Biochemist: The target is an ArsR family transcriptional regulator from Cyanobacteriota.

Target sequence: MFTPIKPVQQPIPQEVTKHVAEYFSILSEPMRLKILNLLRDEERCVQDLVEATKTSQANVSKHLKVMLQAGILSRRTEGTSAYYCVEDELTFELCHLVCDRLAARIEQQAQHFRAFSVSNKPRNQASTQESDPESSS

Starting minibinder: SARRRFRFFLAQIRRQLARALEFAENASPEAAVRRLRFLKEAMTRRFRKLKEKTKGAEGTAEFTAAFNELMSELQDALDEYERLAA

A model of the two together, with the target as the first chain:
Amino acid sequence: MFTPIKPVQQPIPQEVTKHVAEYFSILSEPMRLKILNLLRDEERCVQDLVEATKTSQANVSKHLKVMLQAGILSRRTEGTSAYYCVEDELTFELCHLVCDRLAARIEQQAQHFRAFSVSNKPRNQASTQESDPESSS
Amino acid sequence: SARRRFRFFLAQIRRQLARALEFAENASPEAAVRRLRFLKEAMTRRFRKLKEKTKGAEGTAEFTAAFNELMSELQDALDEYERLAA
Repeated sequence: MFTPIKPVQQPIPQEVTKHVAEYFSILSEPMRLKILNLLRDEERCVQDLVEATKTSQANVSKHLKVMLQAGILSRRTEGTSAYYCVEDELTFELCHLVCDRLAARIEQQAQHFRAFSVSNKPRNQASTQESDPESSS
Repeated sequence: SARRRFRFFLAQIRRQLARALEFAENASPEAAVRRLRFLKEAMTRRFRKLKEKTKGAEGTAEFTAAFNELMSELQDALDEYERLAA
């Protein structure tokens, strides 16, 4: 049996809490999330990001600097162009988990509204039919 | 140049793999598996995209061999933690 690092000790120290909060504050900006999604699978230069986000170069550069300084992105230069890419896949792992949870909540809410408006009958049958192809006809 | 892009990409992969392996040593086997699988999938997608963008470039064979070596190291670790999680 593999033993992980020491058990959870005490509550997170206050100075650690501040750093964690700062990290999440970086992710709390919609434009930064949009830029991160554009960088998911490949590096891009600033101009590509400006075109894709339809905002100013100054705004894009500001967001990139924040994420670079936080270690979320890395940068290389080639000639006069700067190219940015993901340095830490943990950021995407966190976003993935959050997106999955939010999608589940939205679906649950949609099911609730449908059940309420259609004489409270649940709509759970849709996923069951997908798993039983022999009964389709 | 393509070789400069390849070296930059490989250096980044090595750093991310090193961090993931350090995390895995200090985490539950299940958490280690999750982190290493996520990294494997992300690096594979990025590798395919970079190869696509650099098709025909000099050094592609060396780049592919180096990438495959890193992914083999990642896979060996993933296999070990999967056994521990079972």

Structural biologist: All structures and binding outcomes here are computed predictions, not laboratory measurements.

Biochemist: The first trial makes the binder swaps S28->Q + R45->H + K53->L. What happens?

Structural biologist: It comes out far behind in the prediction. In the parent, meaning the best design so far, R45 and K53 on helix 2 form salt bridges with target D41 and E42, while loop residue S28 makes no steady contact. Removing positive charges beside those acids may hurt, but the variant cannot be placed reliably, so its contacts are unknown.

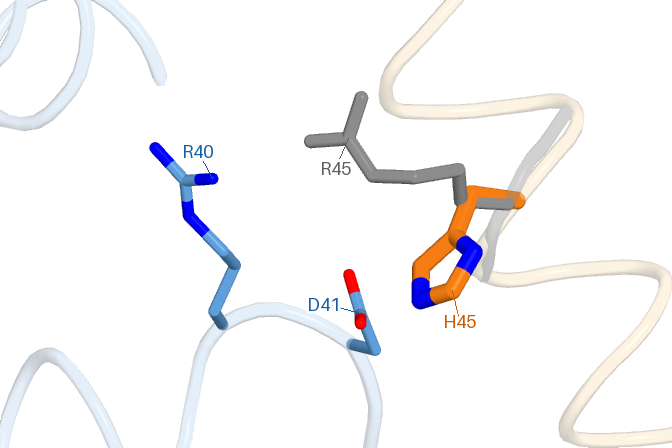
R45->H laid onto the parent's pose near target R40 and D41, with the old side chain gray, the new one orange and target residues blue. Each close-up shows one of several predicted models, with close polar atoms joined by dashes; a bond that most other predictions lack is treated as absent in the text.

Biochemist: What about R45->Y + R46->L?

Structural biologist: The modelled interaction gets much weaker, with no dependable pose. The parent's R46 rests against target D41, hydrogen-bonds to the V86 backbone and pairs with E89. Leucine cannot supply those polar contacts, though tyrosine also removes the charge at 45, so either swap could be responsible.

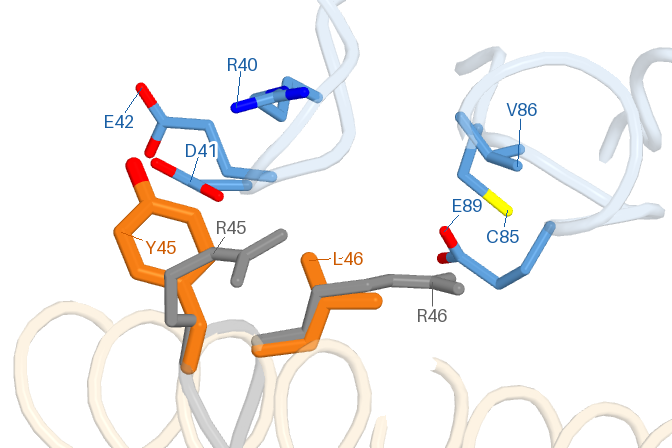
R45->Y + R46->L on the parent's pose, near target D41, V86 and E89.

Biochemist: And F8->Y + Q16->V + R46->K?

Structural biologist: That falls far behind in the prediction, and its placement is uncertain. On the parent's helix 1, F8 lies across target S74, R75, R76 and C85, and Q16 hydrogen-bonds to the backbone of target E87 and E89. Tyrosine adds a hydroxyl, valine cannot make those bonds, and lysine keeps arginine's charge without its branched tip. Their effects cannot be separated.

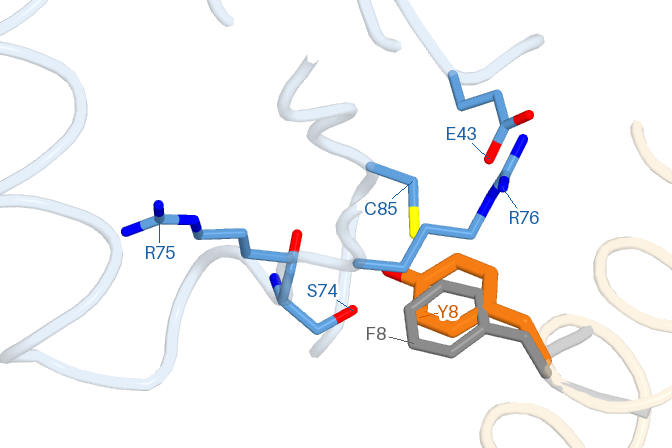
F8->Y on the parent's pose, beside target S74, R75, R76 and C85.

Biochemist: How does R35->M + R46->I + K49->R fare?

Structural biologist: Predicted binding is much weaker, and no clear pose emerges. Along helix 2, the parent's R35 and R46 pair with target E93 and E89, while its K49 leans on target E42. Position 49 stays positive, so I suspect the hydrophobic replacements facing acids.

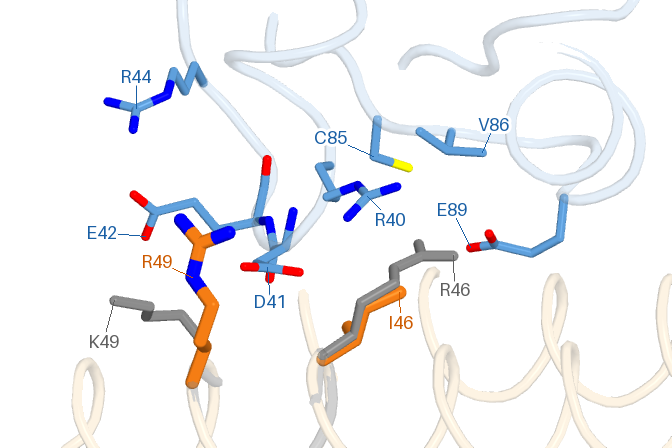
R46->I + K49->R on the parent's pose, near target D41, E42 and E89.

Biochemist: What does R15->Y + F38->W do?

Structural biologist: It puts the design far behind in the prediction. Tyrosine cannot keep binder R15's salt bridge to target E87, and tryptophan enlarges the ring that sits against target F92, E93 and H96. Without a trustworthy pose, I cannot tell whether it fits here.

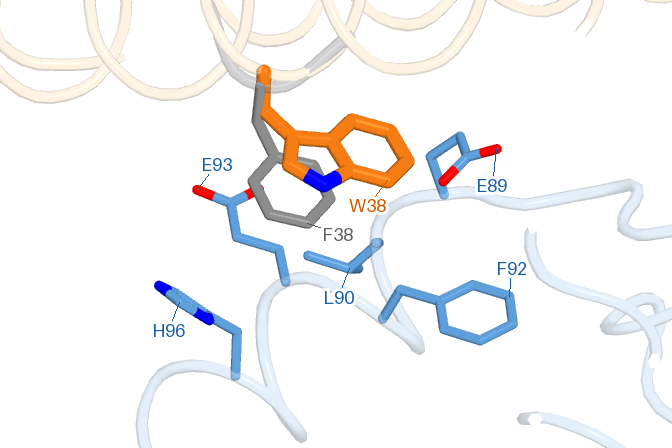
F38->W on the parent's pose, beside target F92, E93 and H96.

Biochemist: Next is L39->K + K53->N.

Structural biologist: The modelled interaction is far weaker, and the new contacts are unresolved. Binder L39 touches target E89, so lysine might seem suitable, but burying its charge could be costly. Asparagine also gives up the charge that pairs with target E42.

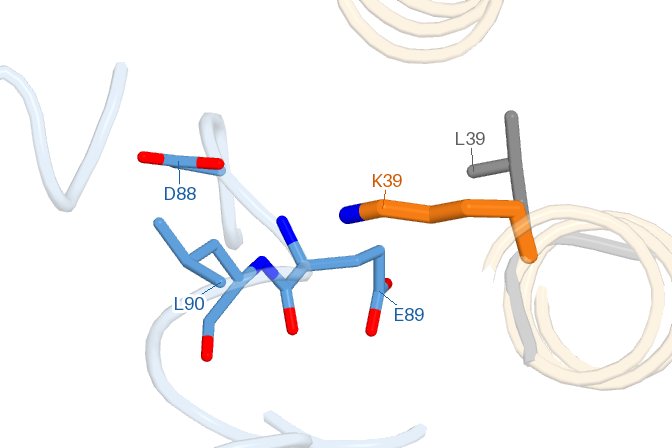
L39->K on the parent's pose, near target D88, E89 and L90.

Biochemist: And S28->F + K53->S?

Structural biologist: Again it lands far behind in the prediction, without a reliable placement. The parent's S28 has no stable partner, whereas its K53 pairs with target E42. Losing that lysine is a recurring suspect, though it is never swapped alone.

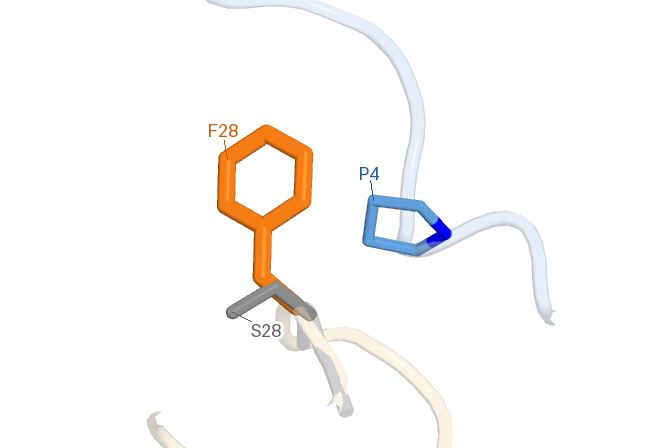
S28->F on the parent's pose, near target P4.

Biochemist: What happens with R35->M + F38->W?

Structural biologist: The modelled interaction gets weaker. Binder W38 keeps the old ring's partners and adds a hydrogen bond to the target's E89 backbone. Binder M35 touches target L90 but loses the salt bridge to E93, which suggests that a polar link there is useful.

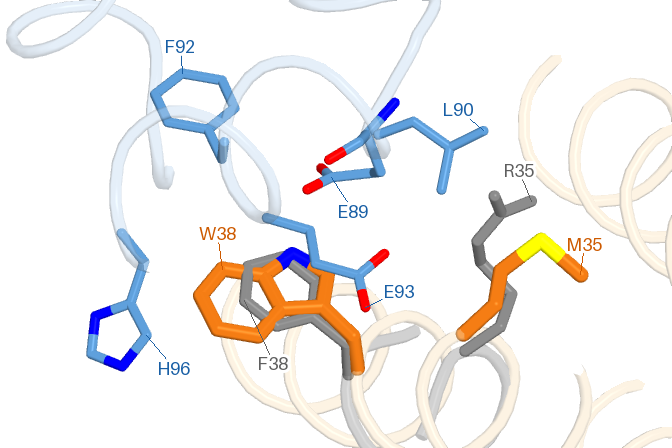
R35->M + F38->W with target E89, L90, F92, E93 and H96.

Biochemist: How about R4->G + I13->A?

Structural biologist: This comes out ahead in the prediction and becomes the parent. Neither helix 1 position steadily touches the target, before or after. Elsewhere, binder Q12 gains a hydrogen bond to target E87, and binder Q16 and R46 reach the backbones of target V86 and R40, respectively, while some contacts with target E89 disappear. Smaller side chains may let the helices settle differently, but no direct contact explains the gain.

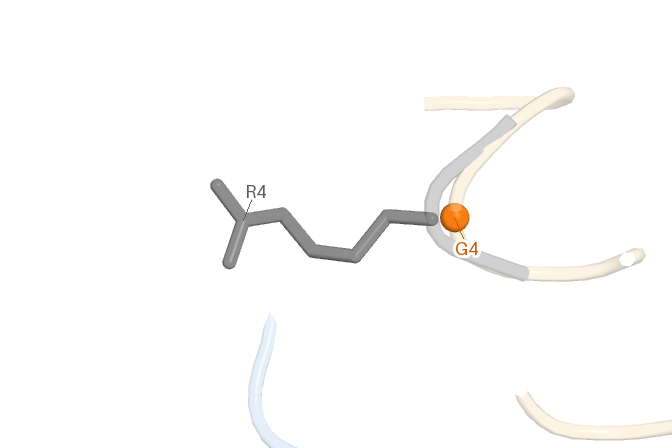
R4->G, with no target residue close enough to draw.

Biochemist: On that parent, what does Q12->Y + F38->R give?

Structural biologist: A much weaker modelled interaction. Binder Y12 trades glutamine's hydrogen bonds to target S74, V86 and E87 for packing against V86 and E89 and a bond to E89. Binder R38 pairs with target E93 but leaves F92 and H96. An extra salt bridge apparently cannot make up for the combined changes in fit.

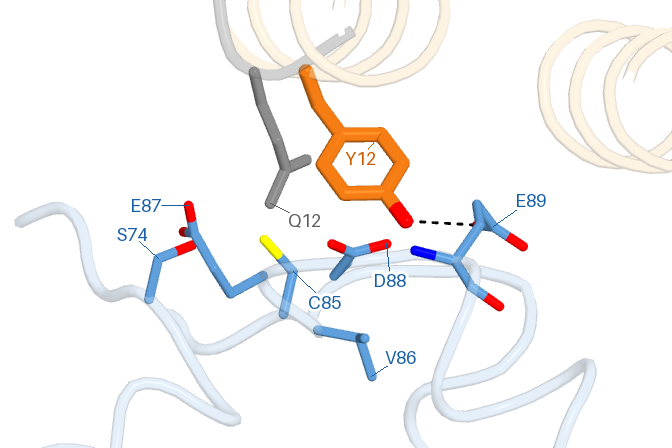
Q12->Y among target S74, V86, E87 and E89.

Biochemist: And Q16->K + R35->H?

Structural biologist: The modelled interaction gets stronger, and both swaps carry forward. Binder K16 keeps the bond to the target's V86 backbone and adds a salt bridge with E89. Binder H35 replaces the salt bridge to target E93 with a hydrogen bond and nestles against E89 and L90. Binder F23 also reaches target L90. Histidine may suit this spot by combining packing with polarity, although either swap could drive the gain.

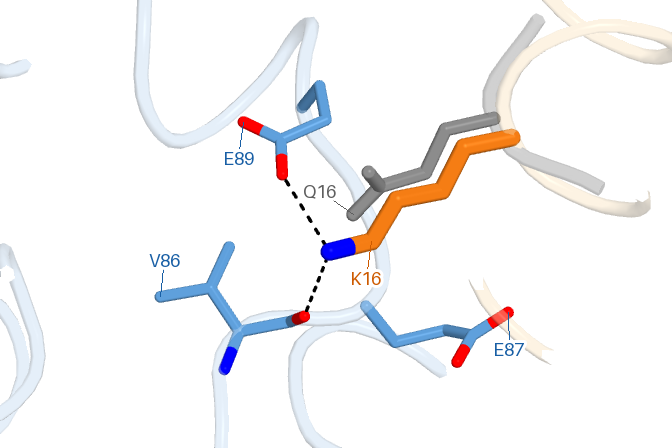
Q16->K beside target V86, E87 and E89.

Biochemist: What comes of K16->Q + F67->Y?

Structural biologist: It falls behind in the prediction. Binder Q16 bonds to the backbone of target V86 and E87 but lacks the salt bridge to E89. Position 67, on helix 3, has no steady target contact either way, yet the added hydroxyl could disturb the binder's own packing.

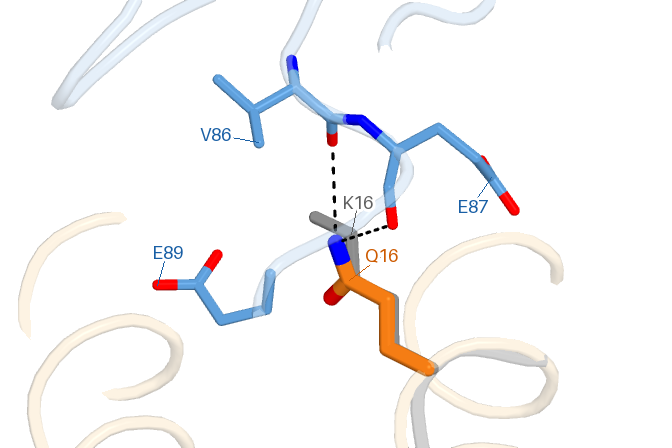
K16->Q near target V86, E87 and E89, with the parent laid onto the new pose.

Biochemist: Next, R15->H + K53->N?

Structural biologist: Predicted binding weakens. The salt bridges to target E87 and E42 both become hydrogen bonds, and binder F8 and Q12 lose contact with target C85 and V86, respectively. These acids seem to prefer long, positive partners to shorter polar ones.

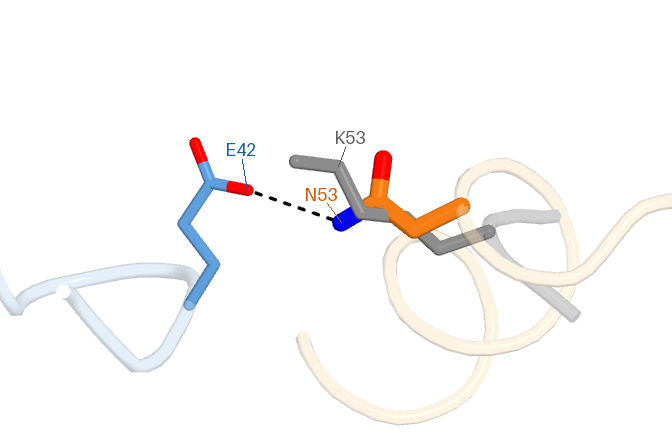
K53->N beside target E42.

Biochemist: What about F8->R + R15->M?

Structural biologist: The parent stays ahead in the prediction. Binder R8 pairs with target E78, but leaves R75 and C85 and sits near the like charge of R76. Binder M15 no longer holds target E87, and binder R5 loses its salt bridge to target E43. Repulsion and lost contacts may both contribute.

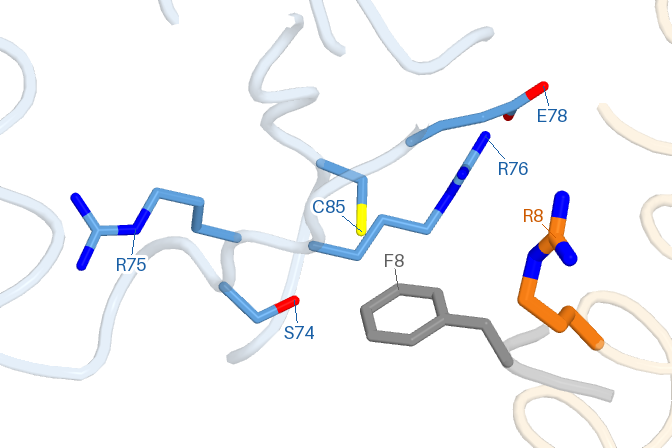
F8->R among target R75, R76, E78 and C85.

Biochemist: And L50->V + F67->Y + L70->I?

Structural biologist: That comes out behind in the prediction. None of these helix 2 and 3 positions steadily contacts the target, before or after, yet binder R46 loses its hold on target R40, D41 and E89. Altered packing within the binder may shift that arginine.

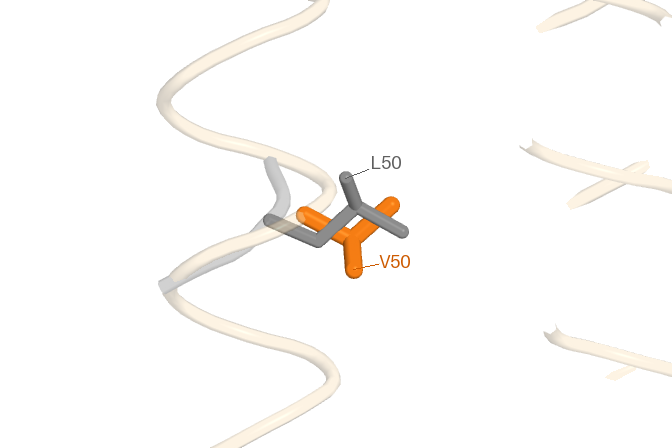
L50->V, with no target residue near enough to show.

Biochemist: How does Q12->V + K16->Q + K49->V fare?

Structural biologist: The modelled interaction gets stronger, making this the parent. Binder V12 exchanges hydrogen bonds for packing against target C85 and E87, and binder F8 regains target S74. Binder V49 still touches target E42, while binder Q16 bonds to the backbone of target V86 and E87. Compact valine may fit well at 12, though no swap is isolated. Since K16->Q appears in both a loss and a gain, lysine's salt bridge seems dispensable in this setting.

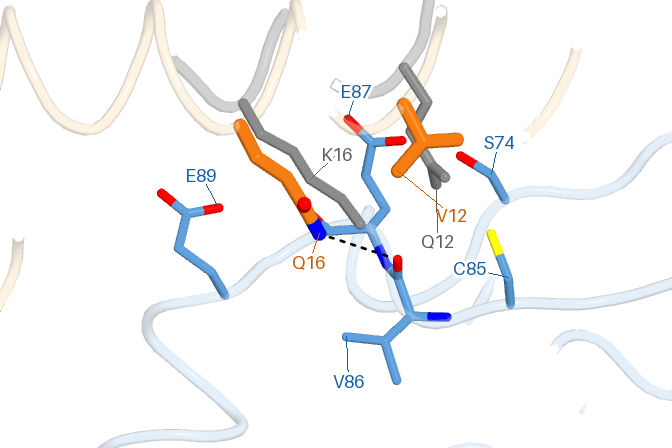
Q12->V + K16->Q with target S74, C85, V86, E87 and E89.

Biochemist: Which design is best overall?

Structural biologist: That one, far ahead of the start in the prediction. It carries R4->G + Q12->V + I13->A + R35->H + K49->V.

Final sequence: SARGRFRFFLAVARRQLARALEFAENASPEAAVRHLRFLKEAMTRRFRVLKEKTKGAEGTAEFTAAFNELMSELQDALDEYERLAA

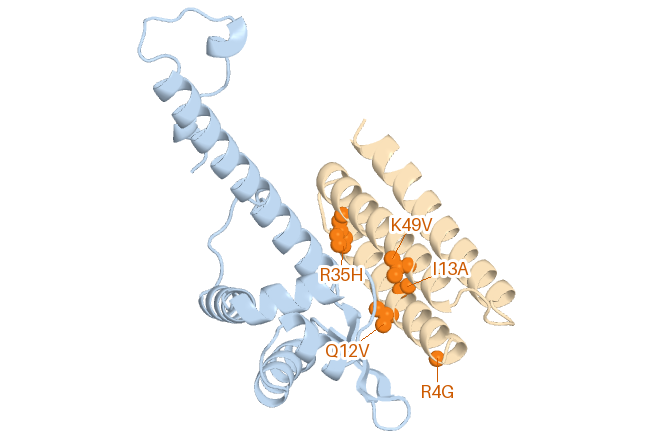
The whole final complex, with the target pale blue, the binder pale orange and side chains that differ from the start as orange spheres.

Biochemist: So what does this target want from a binder?

Structural biologist: The predictions favor long, positive side chains facing its acids: binder R5 at target E43, R15 and R19 at target E87, R45 and R46 around target D41, and K53 at target E42. They favor phenylalanine at 8 against the target's strands and at 38 against its helix. The best combination also has compact valines at 12 and 49, a side chain at 16 that hydrogen-bonds to the target backbone, histidine at 35 for packing and polarity, and small residues at 4 and 13.

Most swaps are judged only in company, so the cautions are tentative. The predictions lean against replacing binder R15, R45, R46 or K53, trading either interface phenylalanine for arginine or a larger ring, and placing a bulky residue at 12 or lysine at 39. Even positions off the interface, such as 50, 67 and 70, call for care.